# Editing a nanobody against an ArsR-type helix-turn-helix protein

A lysine sits at the end of a helix in this target, close to a few hydrophobic side chains and a scattering of glutamates. The target is an HTH arsR-type domain-containing protein from Pseudomonadota, possibly a single domain of it, and the binder was a 121-residue nanobody. All structures and effects on binding here are computational calls from a structure prediction model, not measurements.

Target sequence: MEDKYVIKALAALAQPNRLQIFRLLVVKGAEGLTPALIAEELGMPANTLSFHLKELMHADLISQERSGRMAFPQISRHFS

Starting nanobody: QVQLVESGGGLVQAGGSLRLSCAASGFTFSVWRMEWYRQAPGKEREGVAKIYAGGHGTRYADSVKGRFTISRDNAKNTVYLQMNSLKPEDTAVYYCNVRVIIGRDSSEEYWGQGTQVTVSA

Predicted starting complex, target first:
Amino acid sequence: MEDKYVIKALAALAQPNRLQIFRLLVVKGAEGLTPALIAEELGMPANTLSFHLKELMHADLISQERSGRMAFPQISRHFS
Amino acid sequence: QVQLVESGGGLVQAGGSLRLSCAASGFTFSVWRMEWYRQAPGKEREGVAKIYAGGHGTRYADSVKGRFTISRDNAKNTVYLQMNSLKPEDTAVYYCNVRVIIGRDSSEEYWGQGTQVTVSA
């Protein structure tokens, strides 16, 4: 794995909110969890959560599965 | 098996303090919101305090704000309730609670057996 990708992942996790989101999604595994439920569980405002989910996706730490009209953030496949 | 075990209750004079503990096991404690509830004789169970897993803080019932502090220690899988300036109306059984989201849209709620707090005048 190139150092560039490792550094990007570490940078994305070096923020308390993103680390906590990531830990919750690790527990959920391949099922993931909707943004609404993540926000409710962590007490995080929806716009704050949306920003952090995008940062985690950009670092390839999480991805989104769509099922119907719902999006399910989940740990990227190479972690599961 | 999810288990929540409260301790630290007892008899205390009005104006005194107690610290309750809830030892948790059987689930990933560090990612879930934890709550304290209480139930006085002849009354409905009511929420007292909640603490989120992340840095978005705590919430309190109006009746305990400024007197009670909820905290957690993720390394010890323990949630605490520091109760100061206790009043006779705080007399109740205190319960620790967690709700774990199972699957995509269901949850399971777990309760401890409770610890008695009695505040004498």
């Amino acid at each position: 794995m190139e150092d560039k990708y490792v550094i990007k992942a570490l940078a994305a996790l070096a923020q308390p909110n993103r680390l906590q989101i990531f830990r919750l999604l690790v527990v959920k595994g391949a099922e993931g969890l909707t943004p609404a439920l993540i926000a409710e569980e962590l007490g995080m405002p929806a716009n704050t959560l949306s920003f952090h989910l995008k940062e985690l996706m950009h670092a390839d730490l999480i991805s989104q599965e769509r099922s119907g009209r719902m999006a399910f953030p989940q740990i990227s496949r190479h972690f599961s | 098996q999810v288990q929540l075990v409260e301790s630290g209750g007892g008899l205390v004079q009005a104006g005194g303090s107690l610290r309750l503990s809830c030892a948790a096991s059987g689930f990933t404690f560090s990612v879930w919101r934890m709550e304290w509830y209480r139930q006085a004789p002849g009354k409905e169970r009511e929420g007292v305090a909640k603490i989120y897993a992340g840095g978005h803080g705590t919430r309190y019932a109006d009746s305990v704000k400024g007197r009670f502090t909820i905290s957690r220690d993720n390394a010890k899988n323990t949630v605490y309730l520091q109760m100061n300036s206790l009043k006779p109306e705080d007399t109740a059984v205190y319960y620790c609670n967690v709700r774990v989201i199972i699957g995509r849209d269901s949850s399971e709620e777990y309760w401890g057996q409770g610890t008695q707090v009695t505040v004498s005048a």

Residues are numbered sequentially along each chain, without an antibody scheme. The lysine is the target's K28, and the nanobody's CDR3 loop hydrogen-bonded to it through its backbone. CDR1 lay across the target's Q20, R23, L24 and V27, while CDR2 reached Q20 and the stretch from E41 to M44. In each round, a script edited the parent sequence, meaning the best design so far.

## Round 1: Y52R + R104K

The nanobody's Y52, in CDR2, rested on the target's E41, L42 and G43. Its R104, in CDR3, hydrogen-bonded to the target's E31 backbone, formed a salt bridge with E65 and leaned on F72.

The variant ranked far lower and was dropped. The model could not place it with confidence, leaving no new contacts to interpret. Both edits removed a flat group suited to lying against a surface, but either could have been responsible.

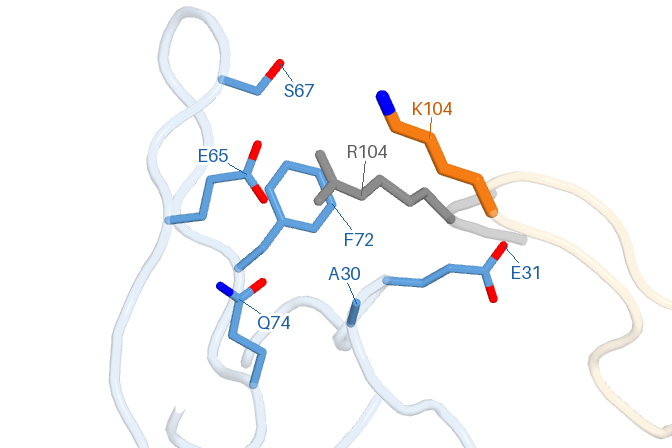
R104K laid onto the earlier pose near E31, E65 and F72, with the old side chain gray, the new one orange and target residues blue. The close-ups each come from a single predicted structure, whose polar contacts are dashed; the description keeps to bonds found in a majority of the models.

## Round 2: A53S + G54L

In CDR2, A53 sat against the target's Q20, which G54 only grazed.

The predicted effect was positive, and this became the parent sequence. S53 hydrogen-bonded to Q20, while L54 settled against the target's N17, Q20 and L42. The gain came despite a lost salt bridge between the nanobody's R99 and the target's E40. A hydroxyl suits a glutamine amide, and leucine covers surface that glycine leaves bare, so both edits plausibly helped.

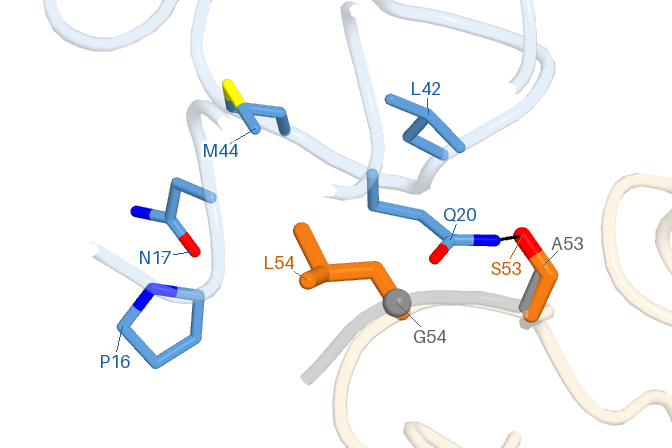
A53S + G54L near the target's N17, Q20 and L42.

## Round 3: V31Y + Y52M

V31, in CDR1, nestled against the target's R23, L24 and V27, while Y52 covered E41 through G43.

This pair ranked far lower and was discarded, with no reliable pose to inspect. Crowding at position 31 and the loss of the ring at 52 were both possible causes.

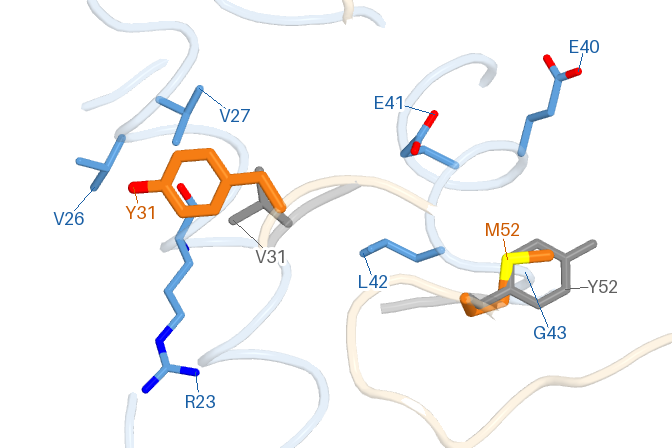
V31Y + Y52M laid onto the earlier pose near the target's R23, V27, E41 and L42.

## Round 4: G103R

The backbone of G103, in CDR3, hydrogen-bonded to the target's K28.

The predicted effect was negative, so glycine stayed. R103 only brushed the target's K28 and E31, and a backbone bond to K28 formed at neighboring I102 instead. Beside R104 and close to a target lysine, the arginine may have added positive charge without finding a firm partner.

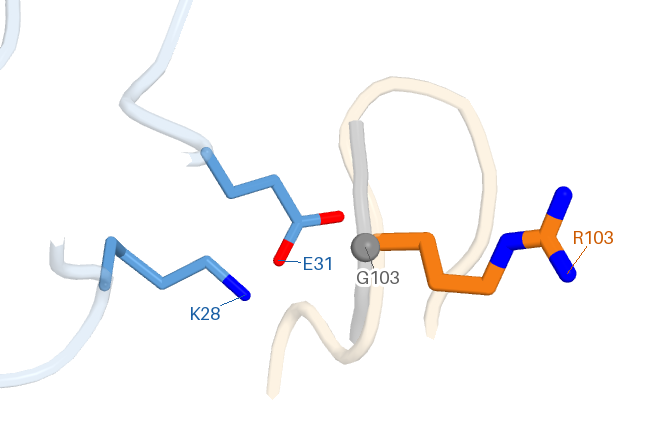
G103R beside the target's K28 and E31.

## Round 5: S30L

S30, in CDR1, made a backbone hydrogen bond to the target's Q20.

With leucine there, the design ranked far lower and was set aside. The pose shifted: L30 lay on the target's V27, and the nanobody's T28, V31 and W32 lost contact with V27, R23 and L24, respectively. New contacts with the target's Q20, E40 and E41 did not compensate. The larger side chain probably could not fit without unseating CDR1.

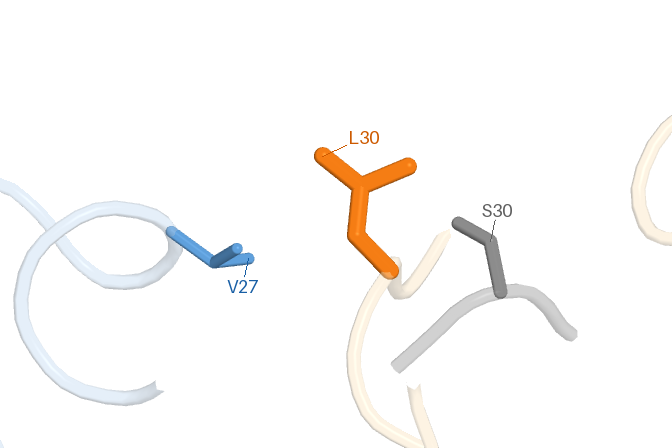
S30L near the target's V27, with the old binder laid onto the new pose.

## Round 6: Y52P + I101V

Y52 spanned the target's E41, L42 and G43. I101, in CDR3, bonded to K28 through its backbone and rested its side chain on L33 and L37.

The variant ranked lower and was not kept. P52 no longer reached E41, and V101 touched K28 and L33 but lost both L37 and the hydrogen bond. The nanobody's R33 also lost its bond to the target's E40 backbone. Both replacements were smaller, so reduced coverage was a likely cost.

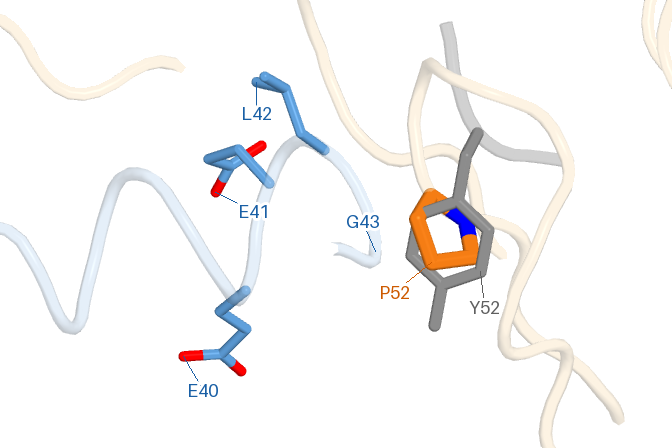
Y52P near the target's E41, L42 and G43.

## Round 7: I102T

I102, in CDR3, made only glancing contact with the target's K28.

The predicted effect was neutral, and the parent sequence stood. T102 skimmed the target's K28 and E31. With so little of either side chain engaged, the added polarity apparently mattered little.

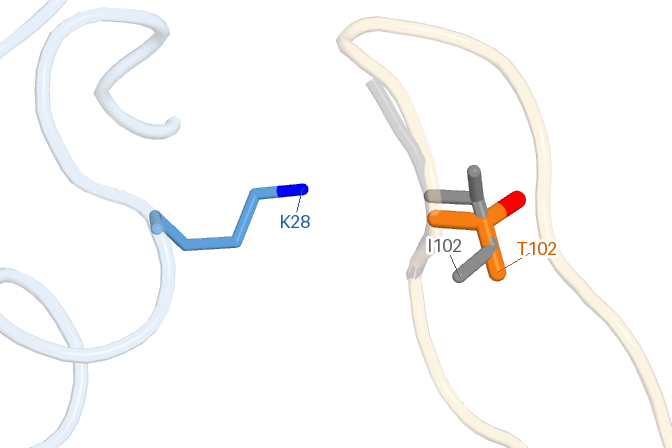
I102T beside the target's K28.

## Round 8: L54E

L54 lay against the target's N17, Q20 and L42.

Glutamate ranked lower, and leucine was retained. E54 kept only the Q20 contact. A carboxylate is costly to pull out of water without a partner, which may explain why it did not cover the same patch.

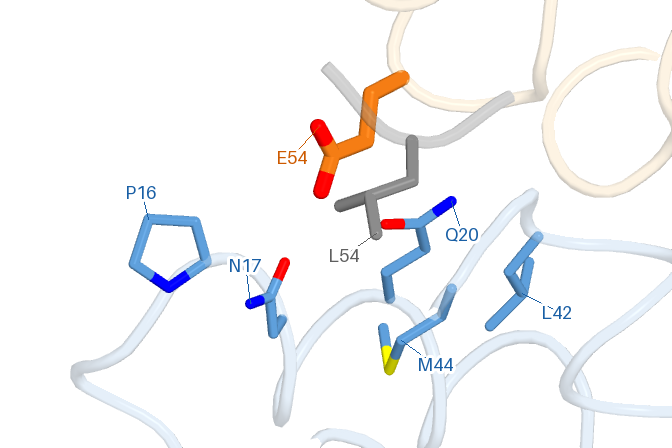
L54E near the target's N17, Q20 and L42.

## Round 9: L54F + I101E

L54 covered the target's N17, Q20 and L42, while I101 engaged K28, L33 and L37.

The predicted effect was negative, and neither edit was kept. F54 touched P16, N17 and Q20 but missed L42. E101 preserved the old contacts while bringing a negative charge close to the target's E41. Repulsion was a plausible culprit, although the phenylalanine may have contributed.

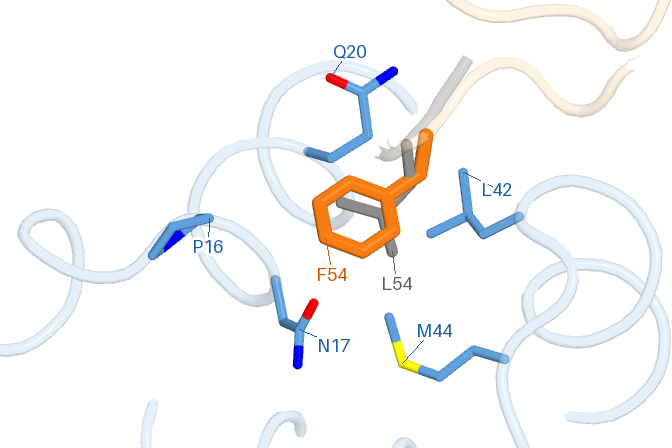
L54F near the target's P16, N17, Q20 and L42.

## Round 10: L54D + G103H

These edits replaced the leucine on the target's N17, Q20 and L42 and the glycine bonded to its K28.

Together they ranked far lower and were dropped. D54 touched only Q20, and the nanobody's S30 lost its backbone bond to that residue. H103 hydrogen-bonded to the target's E31. The acid at 54 probably cost packing, as in round 8, but the histidine's share was unresolved.

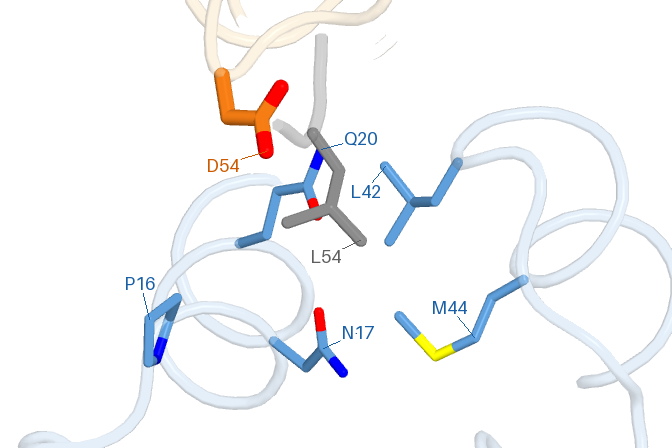
L54D near the target's N17, Q20 and L42.

## Round 11: V31Y

V31, edited alone this time, sat against the target's R23, L24 and V27.

The design ranked lower, so valine remained. Y31 reached only V27, and its CDR1 neighbors suffered too: T28 lost V27, S30 lost its bond to Q20, and W32 lost L24. The ring seemed too bulky for the space along this helix.

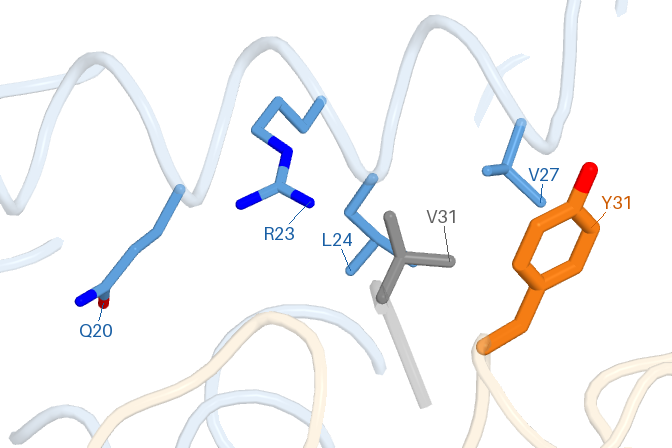
V31Y near the target's Q20, R23, L24 and V27.

## Round 12: S30T + G103E

Both old residues worked through their backbones, S30 bonding to the target's Q20 and G103 to its K28.

The predicted effect was negative, leaving the parent sequence unchanged. T30 preserved the Q20 bond, whereas E103 lost the K28 bond and only grazed K28 and E31. That cast suspicion on the glutamate, which formed no salt bridge with the lysine, without clearing the threonine.

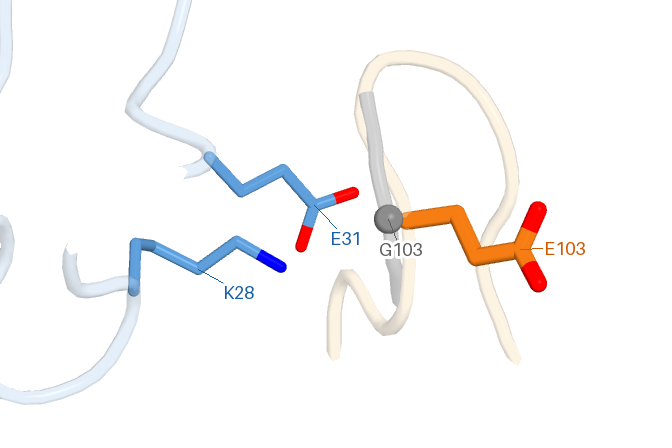
G103E beside the target's K28 and E31.

## Round 13: G103R + R104D

G103 bonded to the target's K28, and R104 engaged its E31 backbone, E65 and F72.

This combination ranked higher and became the parent sequence. R103 formed a salt bridge with the target's E31, D104 formed one with R69, and I102 took up a backbone bond to K28. Elsewhere, L54 lost contact with the target's L42.

G103R alone had ranked lower, so R104D made the difference, either by itself or by letting the arginine find a partner. The loop's new charge pattern appeared to complement the target better.

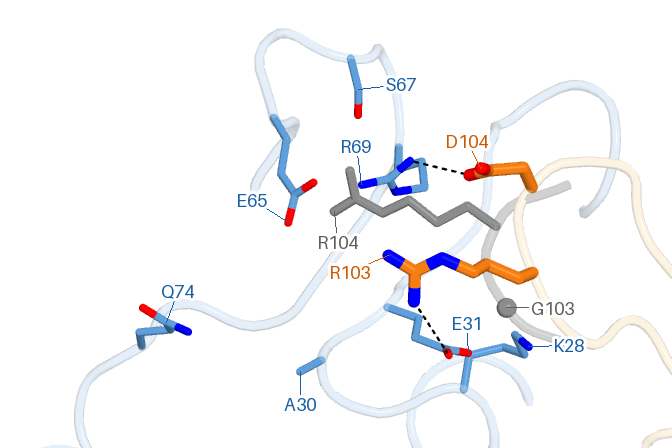
G103R + R104D near the target's K28, E31, E65 and R69.

## Round 14: S53N + D104E

S53 hydrogen-bonded to the target's Q20, and D104 paired with its R69.

These modest-looking edits ranked far lower and were discarded. E104 kept the salt bridge, but N53 touched Q20 without bonding to it, and S30 lost its Q20 bond as well. The disruption around Q20 made the larger asparagine the likelier cause, though it was not tested alone.

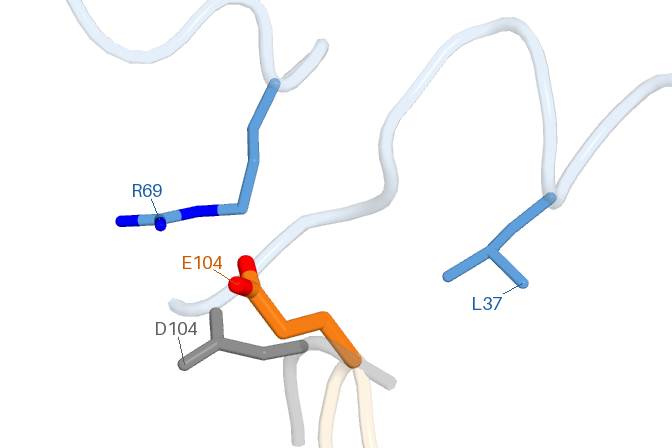
D104E near the target's L37 and R69.

## Round 15: I102K + R103K

I102 held a backbone bond to the target's K28, and R103 a salt bridge to its E31.

The variant ranked about level with the parent sequence and did not replace it. K102 hardly met K28, while K103 bonded to it through the backbone. I101 lost its K28 bond and L37 contact, and D104 lost R69, but the nanobody's D105 gained salt bridges to K28 and R69. The loop seemed to trade one set of contacts for a comparable one.

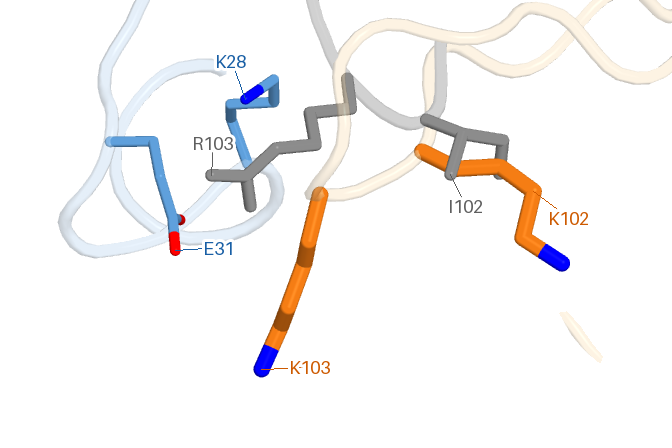
I102K + R103K near the target's K28 and E31, with the old binder laid onto the new pose.

## Round 16: I102V

I102 met the target's K28 through a backbone hydrogen bond.

The predicted effect was positive, and valine was carried forward. V102 kept that bond. D104 gave up its R69 salt bridge and gained a backbone bond to the target's E31, although D104 and D105 both now sat near that like charge. This mixed exchange did not clearly explain the gain.

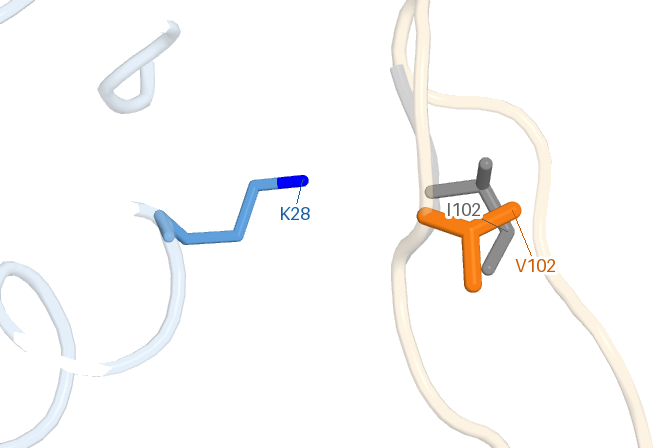
I102V beside the target's K28.

## The resulting design

The best design carried A53S + G54L + I102V + G103R + R104D. It ranked far higher than the start, with a confidently predicted interface.

Final nanobody: QVQLVESGGGLVQAGGSLRLSCAASGFTFSVWRMEWYRQAPGKEREGVAKIYSLGHGTRYADSVKGRFTISRDNAKNTVYLQMNSLKPEDTAVYYCNVRVIVRDDSSEEYWGQGTQVTVSA

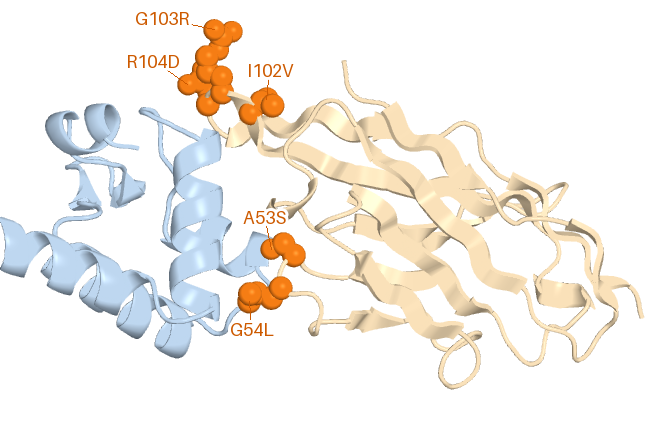
The final complex, with the target pale blue, the binder pale orange and side chains that differ from the start as orange spheres.

## What this target wants from a binder

The predictions favored a compact CDR1 against the target's helix from Q20 to V27. That meant serine at nanobody position 30 and valine at 31, with T28 and W32 packing alongside. Bulk at either 30 or 31 was unfavorable. The nanobody's R33 held the target's E40 and E41, though it was never edited.

In CDR2, they favored a small hydrogen-bonding serine at 53 for the target's Q20, and leucine rather than an acid at 54, where the final design covered P16, N17 and Q20. Tyrosine at 52, over E41 to G43, looked worth keeping, although every replacement came with a second edit.

In CDR3, the favored arrangement was isoleucine at 101 on the target's L33 and L37, valine at 102, and backbone bonds from both to K28. Shortening 101 or making it acidic appeared only in lower-ranking pairs. Arginine at 103 was favored with aspartate at 104, but not beside another arginine. The salt bridges of that pair did not persist in the final model, where the nanobody's D105 paired with the target's R69, so the loop's overall charge pattern may matter more than any single pairing.